Variants of a minibinder against a type I restriction-modification specificity domain

A tyrosine on a β-strand marked this site, offering both an aromatic ring and a hydroxyl, with hydrophobic side chains around it and a lysine-rich loop to one side. The target was a type I restriction modification DNA specificity domain-containing protein, possibly a single domain of it, and the binder was a helical minibinder of 90 residues.

Target sequence: MNKIKLKKIARSNLYSYNLKEDNWEYINYLDTGNITMNHINEIQHINLRVEKLPSRAKRKVRYNNIIYSTVRPSQKHFGIIKNILPNFLVSTGFVVLEIDPLKADADFIYYFLT

Starting binder: SRREFEDYRDVIEEAIRKYRGDPEMVRRLREILRTVRRIFETDPDDRREIERLKDELDDEGVELLILVRRRGVGRDPDLFILFIMIITLL

Predicted structure:
């Protein structure tokens, strides 16, 4: 196999909720404890007309982004995003990785190693 | 930071414990731990040394991936977390 490189195949935390521009009336929010090895237990629907935006609800995701918790990473709160809900945010407790499709296949990285 | 290093160390040491019966896996994991420790111990303003250490970590990460494939180890969440954390650090 020719020499391969891991550096710069991914970028992290590229997209964030913008308090001035987004003005969403509700969110679908995934907190770190609600995903384990791609299994989602619960996504919180939060009506921003009556509740405040959670302070950690900041990271936007795109199709094929990989998310993993940076807190106690051995708890395996990670997954790959295949379904984007409307007004979807994940916790700042995640790193959100976007794999550069010109350099690597996100499905290969996620499914081969998990 | 010290807390960030401790998270990397904990993930790598868990992998070392899991693969303790495979000397080649343990050797590769210990090389990675040493390089990660050096990255966190190096003055962050010493950009040349940080980049040299990251180049070393990249090579070590690739060698581990090759070994994992050769061993037929599939779907190991402890190795997945380790690889993702390495990619994030690079």
């Amino acid at each position: 196999m020719n020499k391969i490189k891991l550096k710069k195949i991914a970028r992290s935390n590229l997209y964030s909720y913008n308090l001035k521009e987004d003005n969403w009336e509700y969110i679908n929010y995934l907190d770190t404890g609600n995903i384990t090895m791609n299994h989602i237990n619960e996504i919180q629907h939060i009506n921003l007309r009556v509740e405040k935006l959670p302070s950690r609800a900041k990271r936007k995701v795109r199709y094929n982004n990989i998310i993993y918790s940076t807190v106690r990473p051995s708890q395996k709160h990670f997954g790959i995003i295949k379904n984007i809900l409307p007004n979807f945010l994940v916790s700042t407790g995640f790193v959100v990785l976007e794999i550069d499709p010109l350099k690597a296949d996100a499905d290969f990285i996620y499914y081969f190693l998990t | 930071s010290r807390r960030e290093f401790e998270d990397y160390r904990d993930v790598i040491e868990e992998a070392i414990r899991k693969y303790r019966g495979d000397p080649e896996m343990v050797r590769r994991l210990r090389e990675i731990l040493r390089t990660v420790r050096r990255i966190f111990e190096t003055d962050p303003d010493d950009r040349r040394e940080i980049e040299r250490l990251k180049d070393e970590l990249d090579d070590e990460g690739v060698e581990l991936l090759i070994l994992v494939r050769r061993r037929g180890v599939g779907r190991d969440p402890d190795l997945f977390i380790l690889f993702i954390m390495i990619i994030t650090l690079l």

Every structure and effect on binding here was a computational prediction, not a measurement. Each step made one or two swaps in the binder and was compared with the baseline, the best design up to that point.

1. Val11Leu lengthened a helix 1 side chain that rested on target Pro73. In predicted binding, it left the design on par with the baseline. The leucine lay against target Ser74 instead, apparently trading one small contact for another, and was not kept.

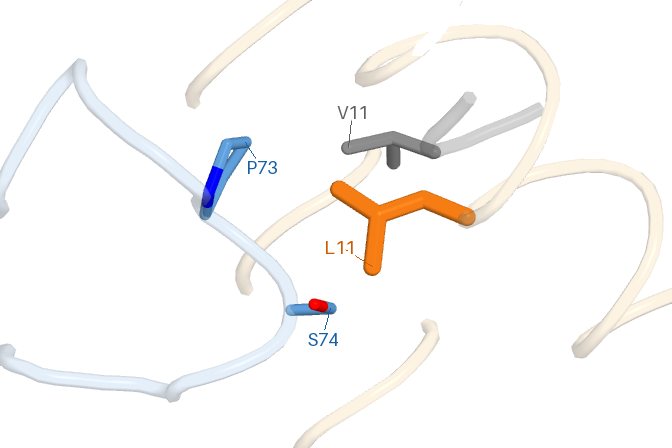
Val11Leu beside target Pro73 and Ser74, with the old side chain gray, the new one orange and target residues blue. These views use one predicted model apiece and draw its polar contacts as dashes; the description keeps to bonds found in a majority of the models.

2. Pro77Ile replaced the proline at the start of helix 4, which sat against target Met37, Lys76 and Phe78. The variant was predicted to associate about as readily as the baseline. Isoleucine held on to target Phe78 and reached Phe112, suggesting that either nonpolar residue could serve. Proline stayed.

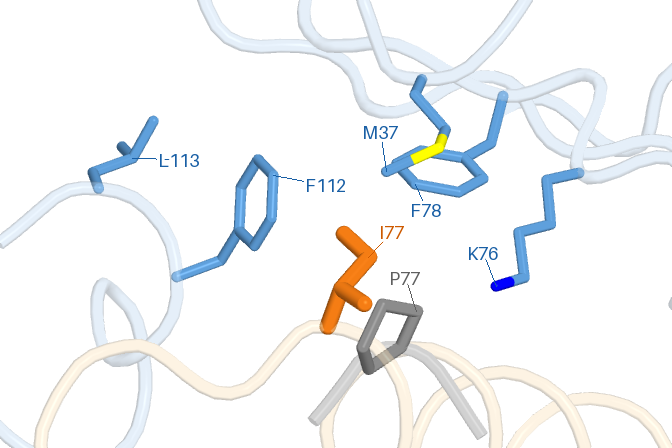
Pro77Ile among target Met37, Lys76, Phe78 and Phe112.

3. Asp7Asn removed the charge from a helix 1 residue lying on target Pro73. The computed result was a better binder, which became the baseline. Asparagine kept that contact and added a hydrogen bond to the backbone of target Thr70. An amide can donate a hydrogen bond where a carboxylate cannot, which may explain the gain.

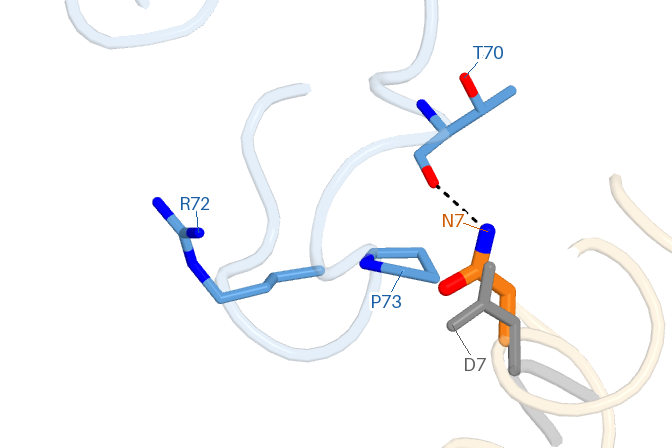
Asp7Asn near target Thr70, Arg72 and Pro73.

4. Arg75Ile and Met85Tyr changed a loop residue touching target Thr114 and a helix 4 residue touching target Tyr68 and Pro73. This variant was expected to bind far less avidly than the baseline and was dropped. Ile75 still met Thr114, but Tyr85 moved to target Thr70, and binder Asn7 and Val11 lost their contacts. The rigid ring may have crowded helix 1 away, though neither swap was tried alone.

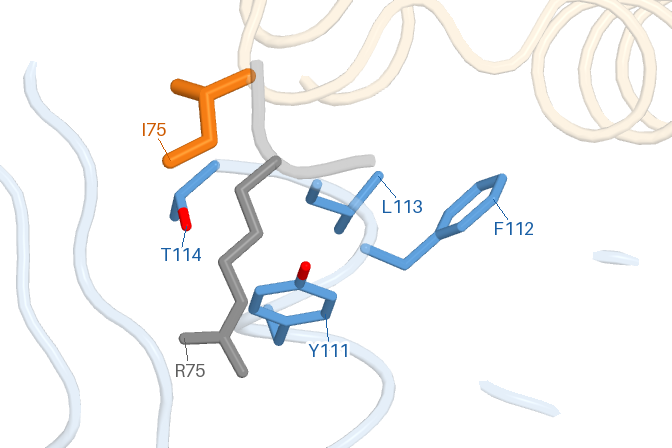
Arg75Ile beside target Tyr111, Phe112, Leu113 and Thr114.

5. Glu14Ile altered a helix 1 residue with no stable partner, and Arg69Phe a helix 3 residue leaning on target Phe112. For predicted binding, the pair was superior to the baseline, and both were carried forward. Ile14 only grazed target Ser74, while Phe69 stayed on Phe112. An aromatic ring plausibly suited that neighbor better than a charged side chain, but the credit could not be divided.

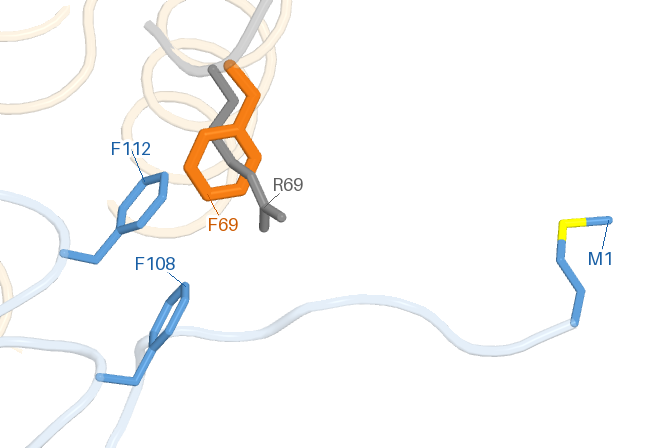
Arg69Phe with target Met1, Phe108 and Phe112.

6. Asp55Gln and Asp58Met removed two acids from helix 3. Asp55 had formed a salt bridge with target Lys7, while Asp58 lay along target Lys5 to Lys7 and hydrogen-bonded to the backbone of Leu6 and Lys7. The variant was modelled as associating far less readily and was discarded. Those polar bonds vanished, leaving Met58 on Leu6 and Gln55 hardly in contact, and binder Glu51 and Val62 also let go. The basic loop seemed to favor acidic partners.

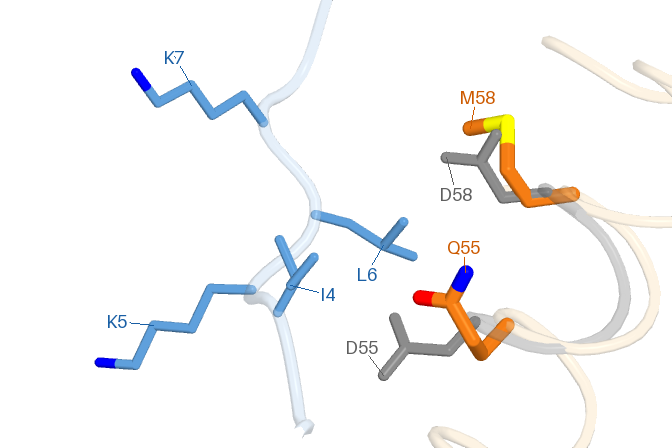
Asp58Met and Asp55Gln facing target Ile4, Lys5, Leu6 and Lys7.

7. Arg2Glu reversed a charge early in helix 1, where the arginine had no lasting contact with the target. By prediction it was a neutral change, and it was not kept. Glutamate found no partner either, consistent with a position outside the interface.

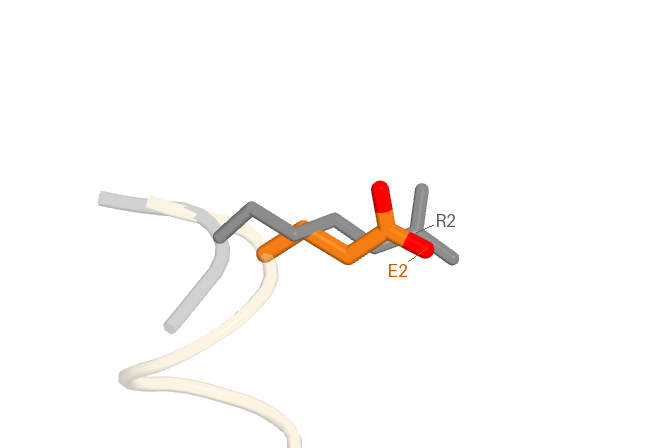
Arg2Glu, with no target residue close enough to be drawn.

8. Lys54Leu and Asp58Thr changed a helix 3 lysine that brushed target Lys7 and the aspartate bonded to the backbone of that loop. The variant was expected to bind less avidly, so the baseline stood. Leu54 remained marginal, and Thr58 only skimmed target Leu6 and Lys7. The lost hydrogen bonds were the likelier cause, although the swaps were not separated.

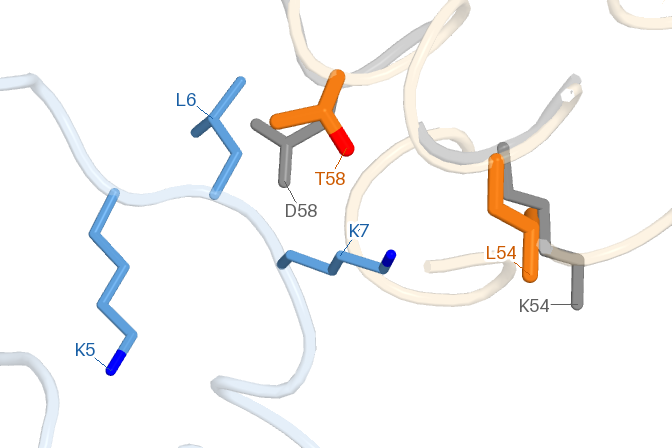
Asp58Thr and Lys54Leu beside target Lys5, Leu6 and Lys7.

9. Asp78Trp replaced a helix 4 acid that formed a salt bridge with target Lys76. Predicted binding was far inferior to the baseline's, and the swap was dropped. Tryptophan settled on target Pro73, binder Ile87 shifted from target Ile9 to Ala10 and Leu97, and binder Glu51 lost target Lys7. Such distant changes suggested that the bulky indole had shifted the whole binder.

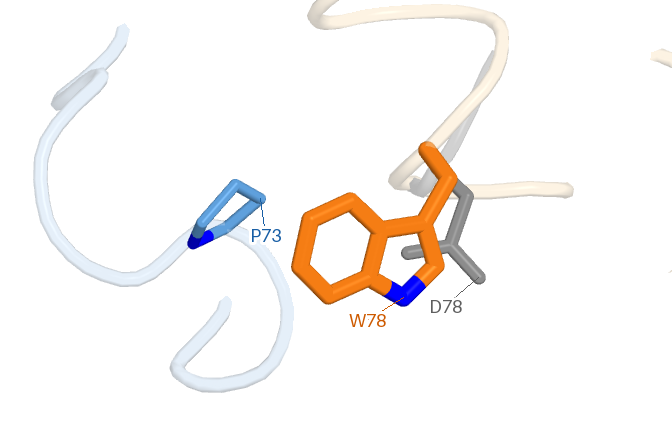
Asp78Trp near target Pro73, with the old binder laid onto the new pose.

10. Phe80Val shrank a helix 4 residue nestled among target Phe78, Ile109, Tyr110, Leu113 and Thr114. The variant was predicted to associate far less readily, and phenylalanine stayed. Valine no longer reached Ile109 or Tyr110, and probably left this hydrophobic pocket underfilled.

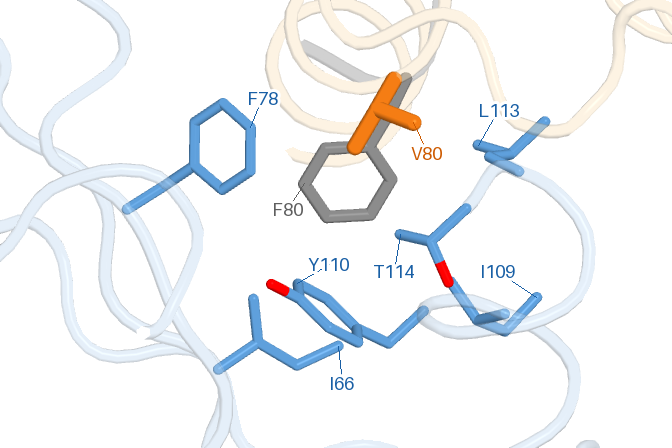
Phe80Val among target Phe78, Ile109, Tyr110, Leu113 and Thr114.

11. Val62Leu enlarged a helix 3 residue on target Ile4 and Leu6, while Ile81Val trimmed a helix 4 residue on target Tyr68. The computed result was a much worse binder, and neither swap was kept. Leu62 retained only Ile4, and Val81 met target Phe78 instead of Tyr68. Both swaps preserved hydrophobicity, so shape presumably mattered at one or both positions.

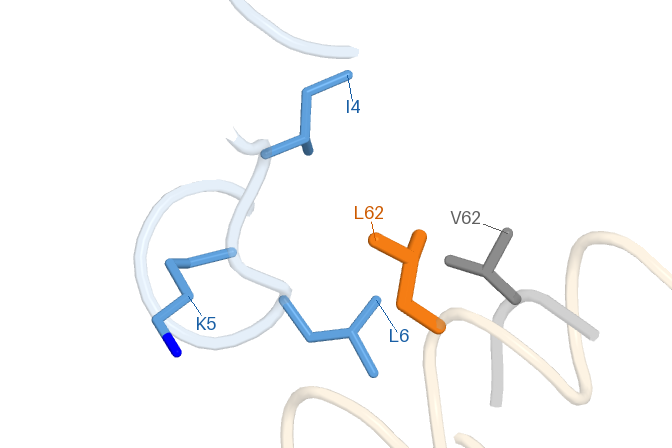
Val62Leu against target Ile4, Lys5 and Leu6.

12. Gly74Asn changed a loop glycine in faint contact with target Phe112 and Leu113, and Leu90Tyr changed the last residue, which lay on target Leu6 and Lys7. The variant was expected to bind far less avidly and was set aside. Asn74 rested on Phe112, Tyr90 left Leu6 for target Lys7 and Lys8, and binder Glu51 lost its salt bridge. Either the missing leucine contact or the loss of glycine's flexibility could have been responsible.

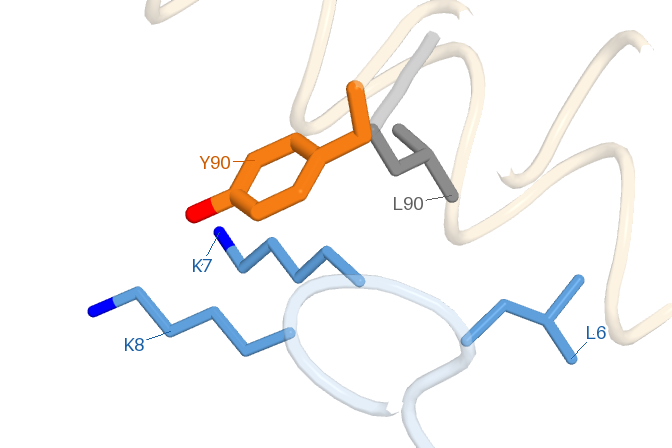
Leu90Tyr beside target Leu6, Lys7 and Lys8.

13. Leu90Lys exchanged only that terminal leucine on target Leu6 and Lys7. In modelled binding it was far inferior to the baseline, and leucine stayed. The lysine found no stable contact, and binder Glu51 and Asp58 lost interactions with target Lys7. A positive charge was probably unwelcome beside this basic loop, and it also cost the nonpolar contact with Leu6.

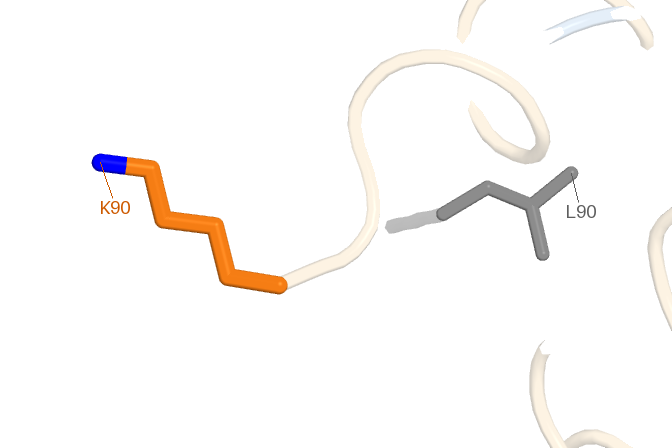
Leu90Lys, with the old binder laid onto the new pose and no target residue close enough to be drawn.

14. Asp55Ser and Met85Gln replaced the acid paired with target Lys7 and the methionine lying on target Tyr68. The variant was predicted to associate less readily and was not kept. Ser55 fell out of contact, Gln85 merely brushed Tyr68, and binder Ile81 left that tyrosine too. The broken salt bridge and the looser packing may both have contributed.

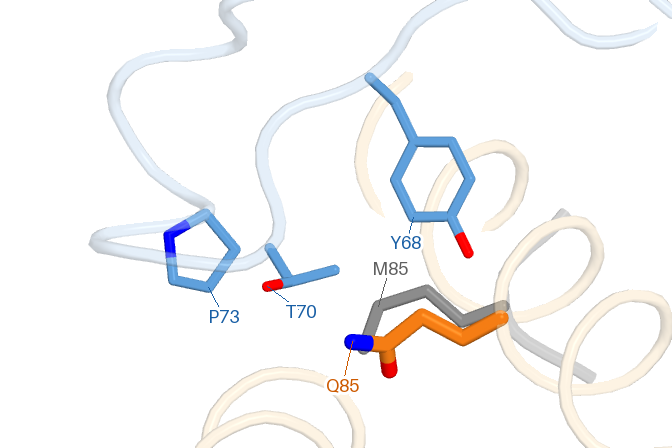
Met85Gln near target Tyr68, Thr70 and Pro73.

15. Asp78Leu and Ile84Met, both in helix 4, replaced the acid paired with target Lys76 and an isoleucine set against target Ile66, Tyr68 and Leu97. The prediction was a far better binder, which became the baseline. Leu78 lay on target Pro73. Met84 kept Ile66 and Tyr68, reached target Ile109 in place of Leu97, and hydrogen-bonded to Tyr68 through its own backbone. The Lys76 salt bridge thus appeared dispensable here. Leucine may have fitted where tryptophan was too large, and flexible methionine may have filled the pocket better, but neither was tested alone.

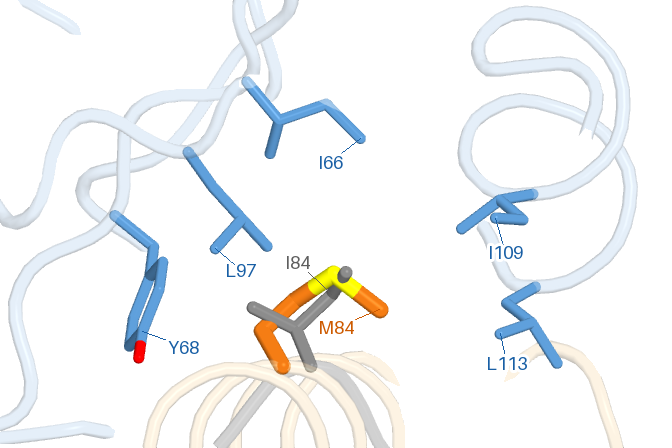
Ile84Met among target Ile66, Tyr68, Leu97 and Ile109.

16. Asp58Pro replaced just the aspartate that hydrogen-bonded to the backbone of target Leu6 and Lys7. The variant was expected to bind less avidly and was dropped. Proline touched only Lys7, and binder Asn7 lost its bond to target Thr70. Proline's side chain cannot accept hydrogen bonds, a likely reason, and it may also have strained helix 3.

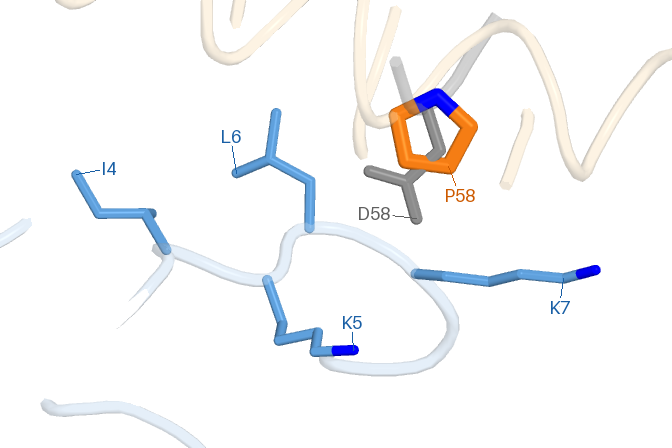
Asp58Pro facing target Ile4, Lys5, Leu6 and Lys7.

17. Thr88Arg changed a threonine near the end of helix 4 that hydrogen-bonded to target Tyr68. Computed binding was far inferior to the baseline's, so threonine stayed. Arginine lay on target Val95 without that bond, while binder Asn7, Ile14 and Glu51 lost contacts. The long, charged side chain probably fitted poorly against these mostly nonpolar strands.

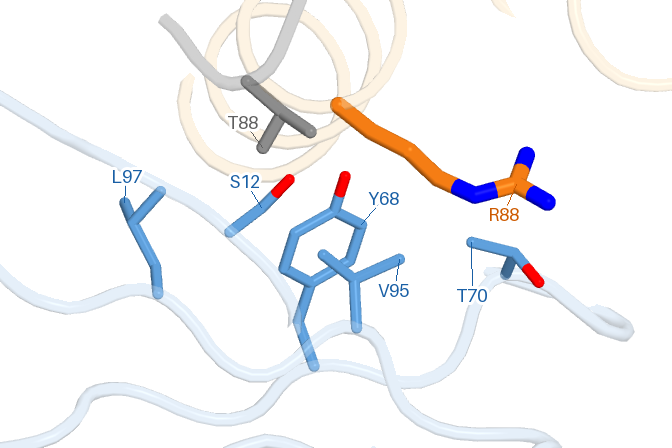
Thr88Arg near target Ser12, Tyr68, Val95 and Leu97.

18. Asp58Glu lengthened the acid bonded to the backbone of target Leu6 and Lys7, and Thr88Pro replaced the partner of target Tyr68. The variant was modelled as associating far less readily and was discarded. Glu58 preserved the backbone bonds, whereas Pro88 rested on target Leu97 with no bond to Tyr68. That cast suspicion on the proline, which can also distort a helix, without clearing the glutamate.

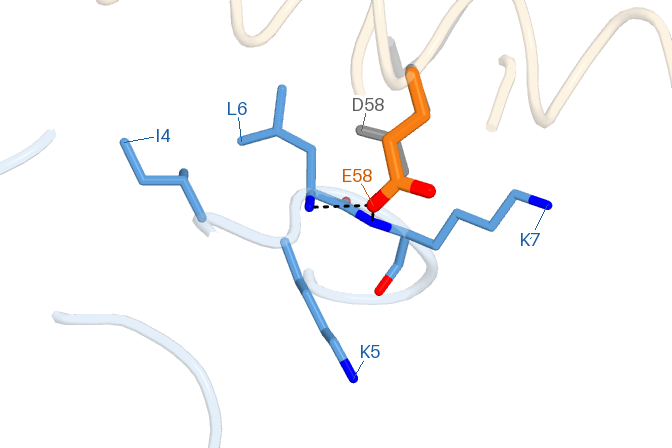
Asp58Glu beside target Ile4, Lys5, Leu6 and Lys7.

19. Thr88Val put a methyl in place of the hydroxyl on the threonine bonded to target Tyr68. The prediction was a much worse binder, and the baseline stood. Valine made only glancing contact with target Ser12, Tyr68, Val95 and Leu97. Since valine and threonine are nearly the same shape, this was the clearest sign that the hydrogen bond itself mattered.

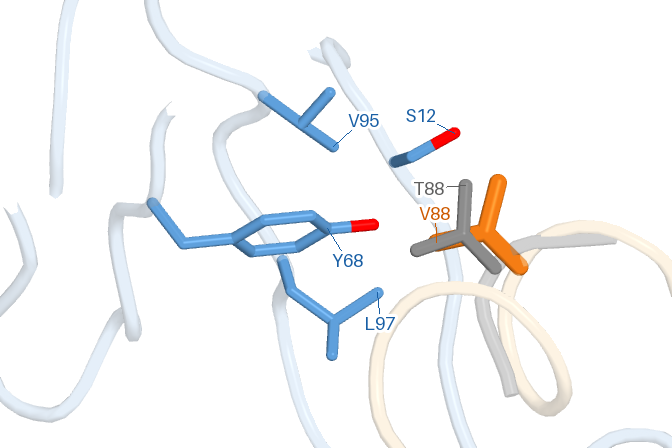
Thr88Val among target Ser12, Tyr68, Val95 and Leu97.

The best design overall came from step 15 and carried Asp7Asn, Glu14Ile, Arg69Phe, Asp78Leu and Ile84Met. It was predicted to bind far better than the start, with a confidently modelled interface.

Final binder: SRREFENYRDVIEIAIRKYRGDPEMVRRLREILRTVRRIFETDPDDRREIERLKDELDDEGVELLILVFRRGVGRDPLLFILFMMIITLL

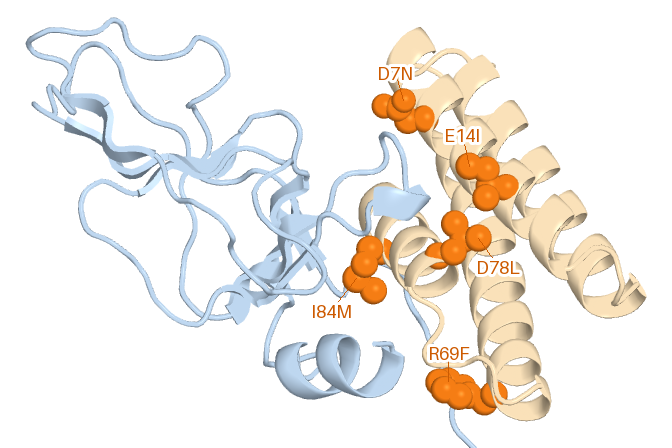
The whole final complex, with the target pale blue, the binder pale orange and side chains that differ from the start as orange spheres.

The predictions favored a largely hydrophobic helix 4 with a well-placed hydroxyl: Phe80 between target Phe78 and Tyr110, Leu78 and Met84 taken together, and Thr88 hydrogen-bonded to target Tyr68. Binder Ile81 and Met85 completed that face, though each was changed only alongside another residue. At the target's lysine-rich loop, the favored binder offered Asp58 to the backbone, Glu51 and Asp55 to Lys7, and nonpolar Val62 and Leu90 to Leu6. Elsewhere, the predictions preferred an amide at position 7 for target Thr70, and Phe69 on target Phe112 in combination with Ile14.

Binder positions 2, 11 and 77 tolerated the swaps tried. The predictions argued against shrinking Phe80, removing the hydroxyl at 88, giving up the acid at 58, and placing tryptophan at 78 or lysine at 90.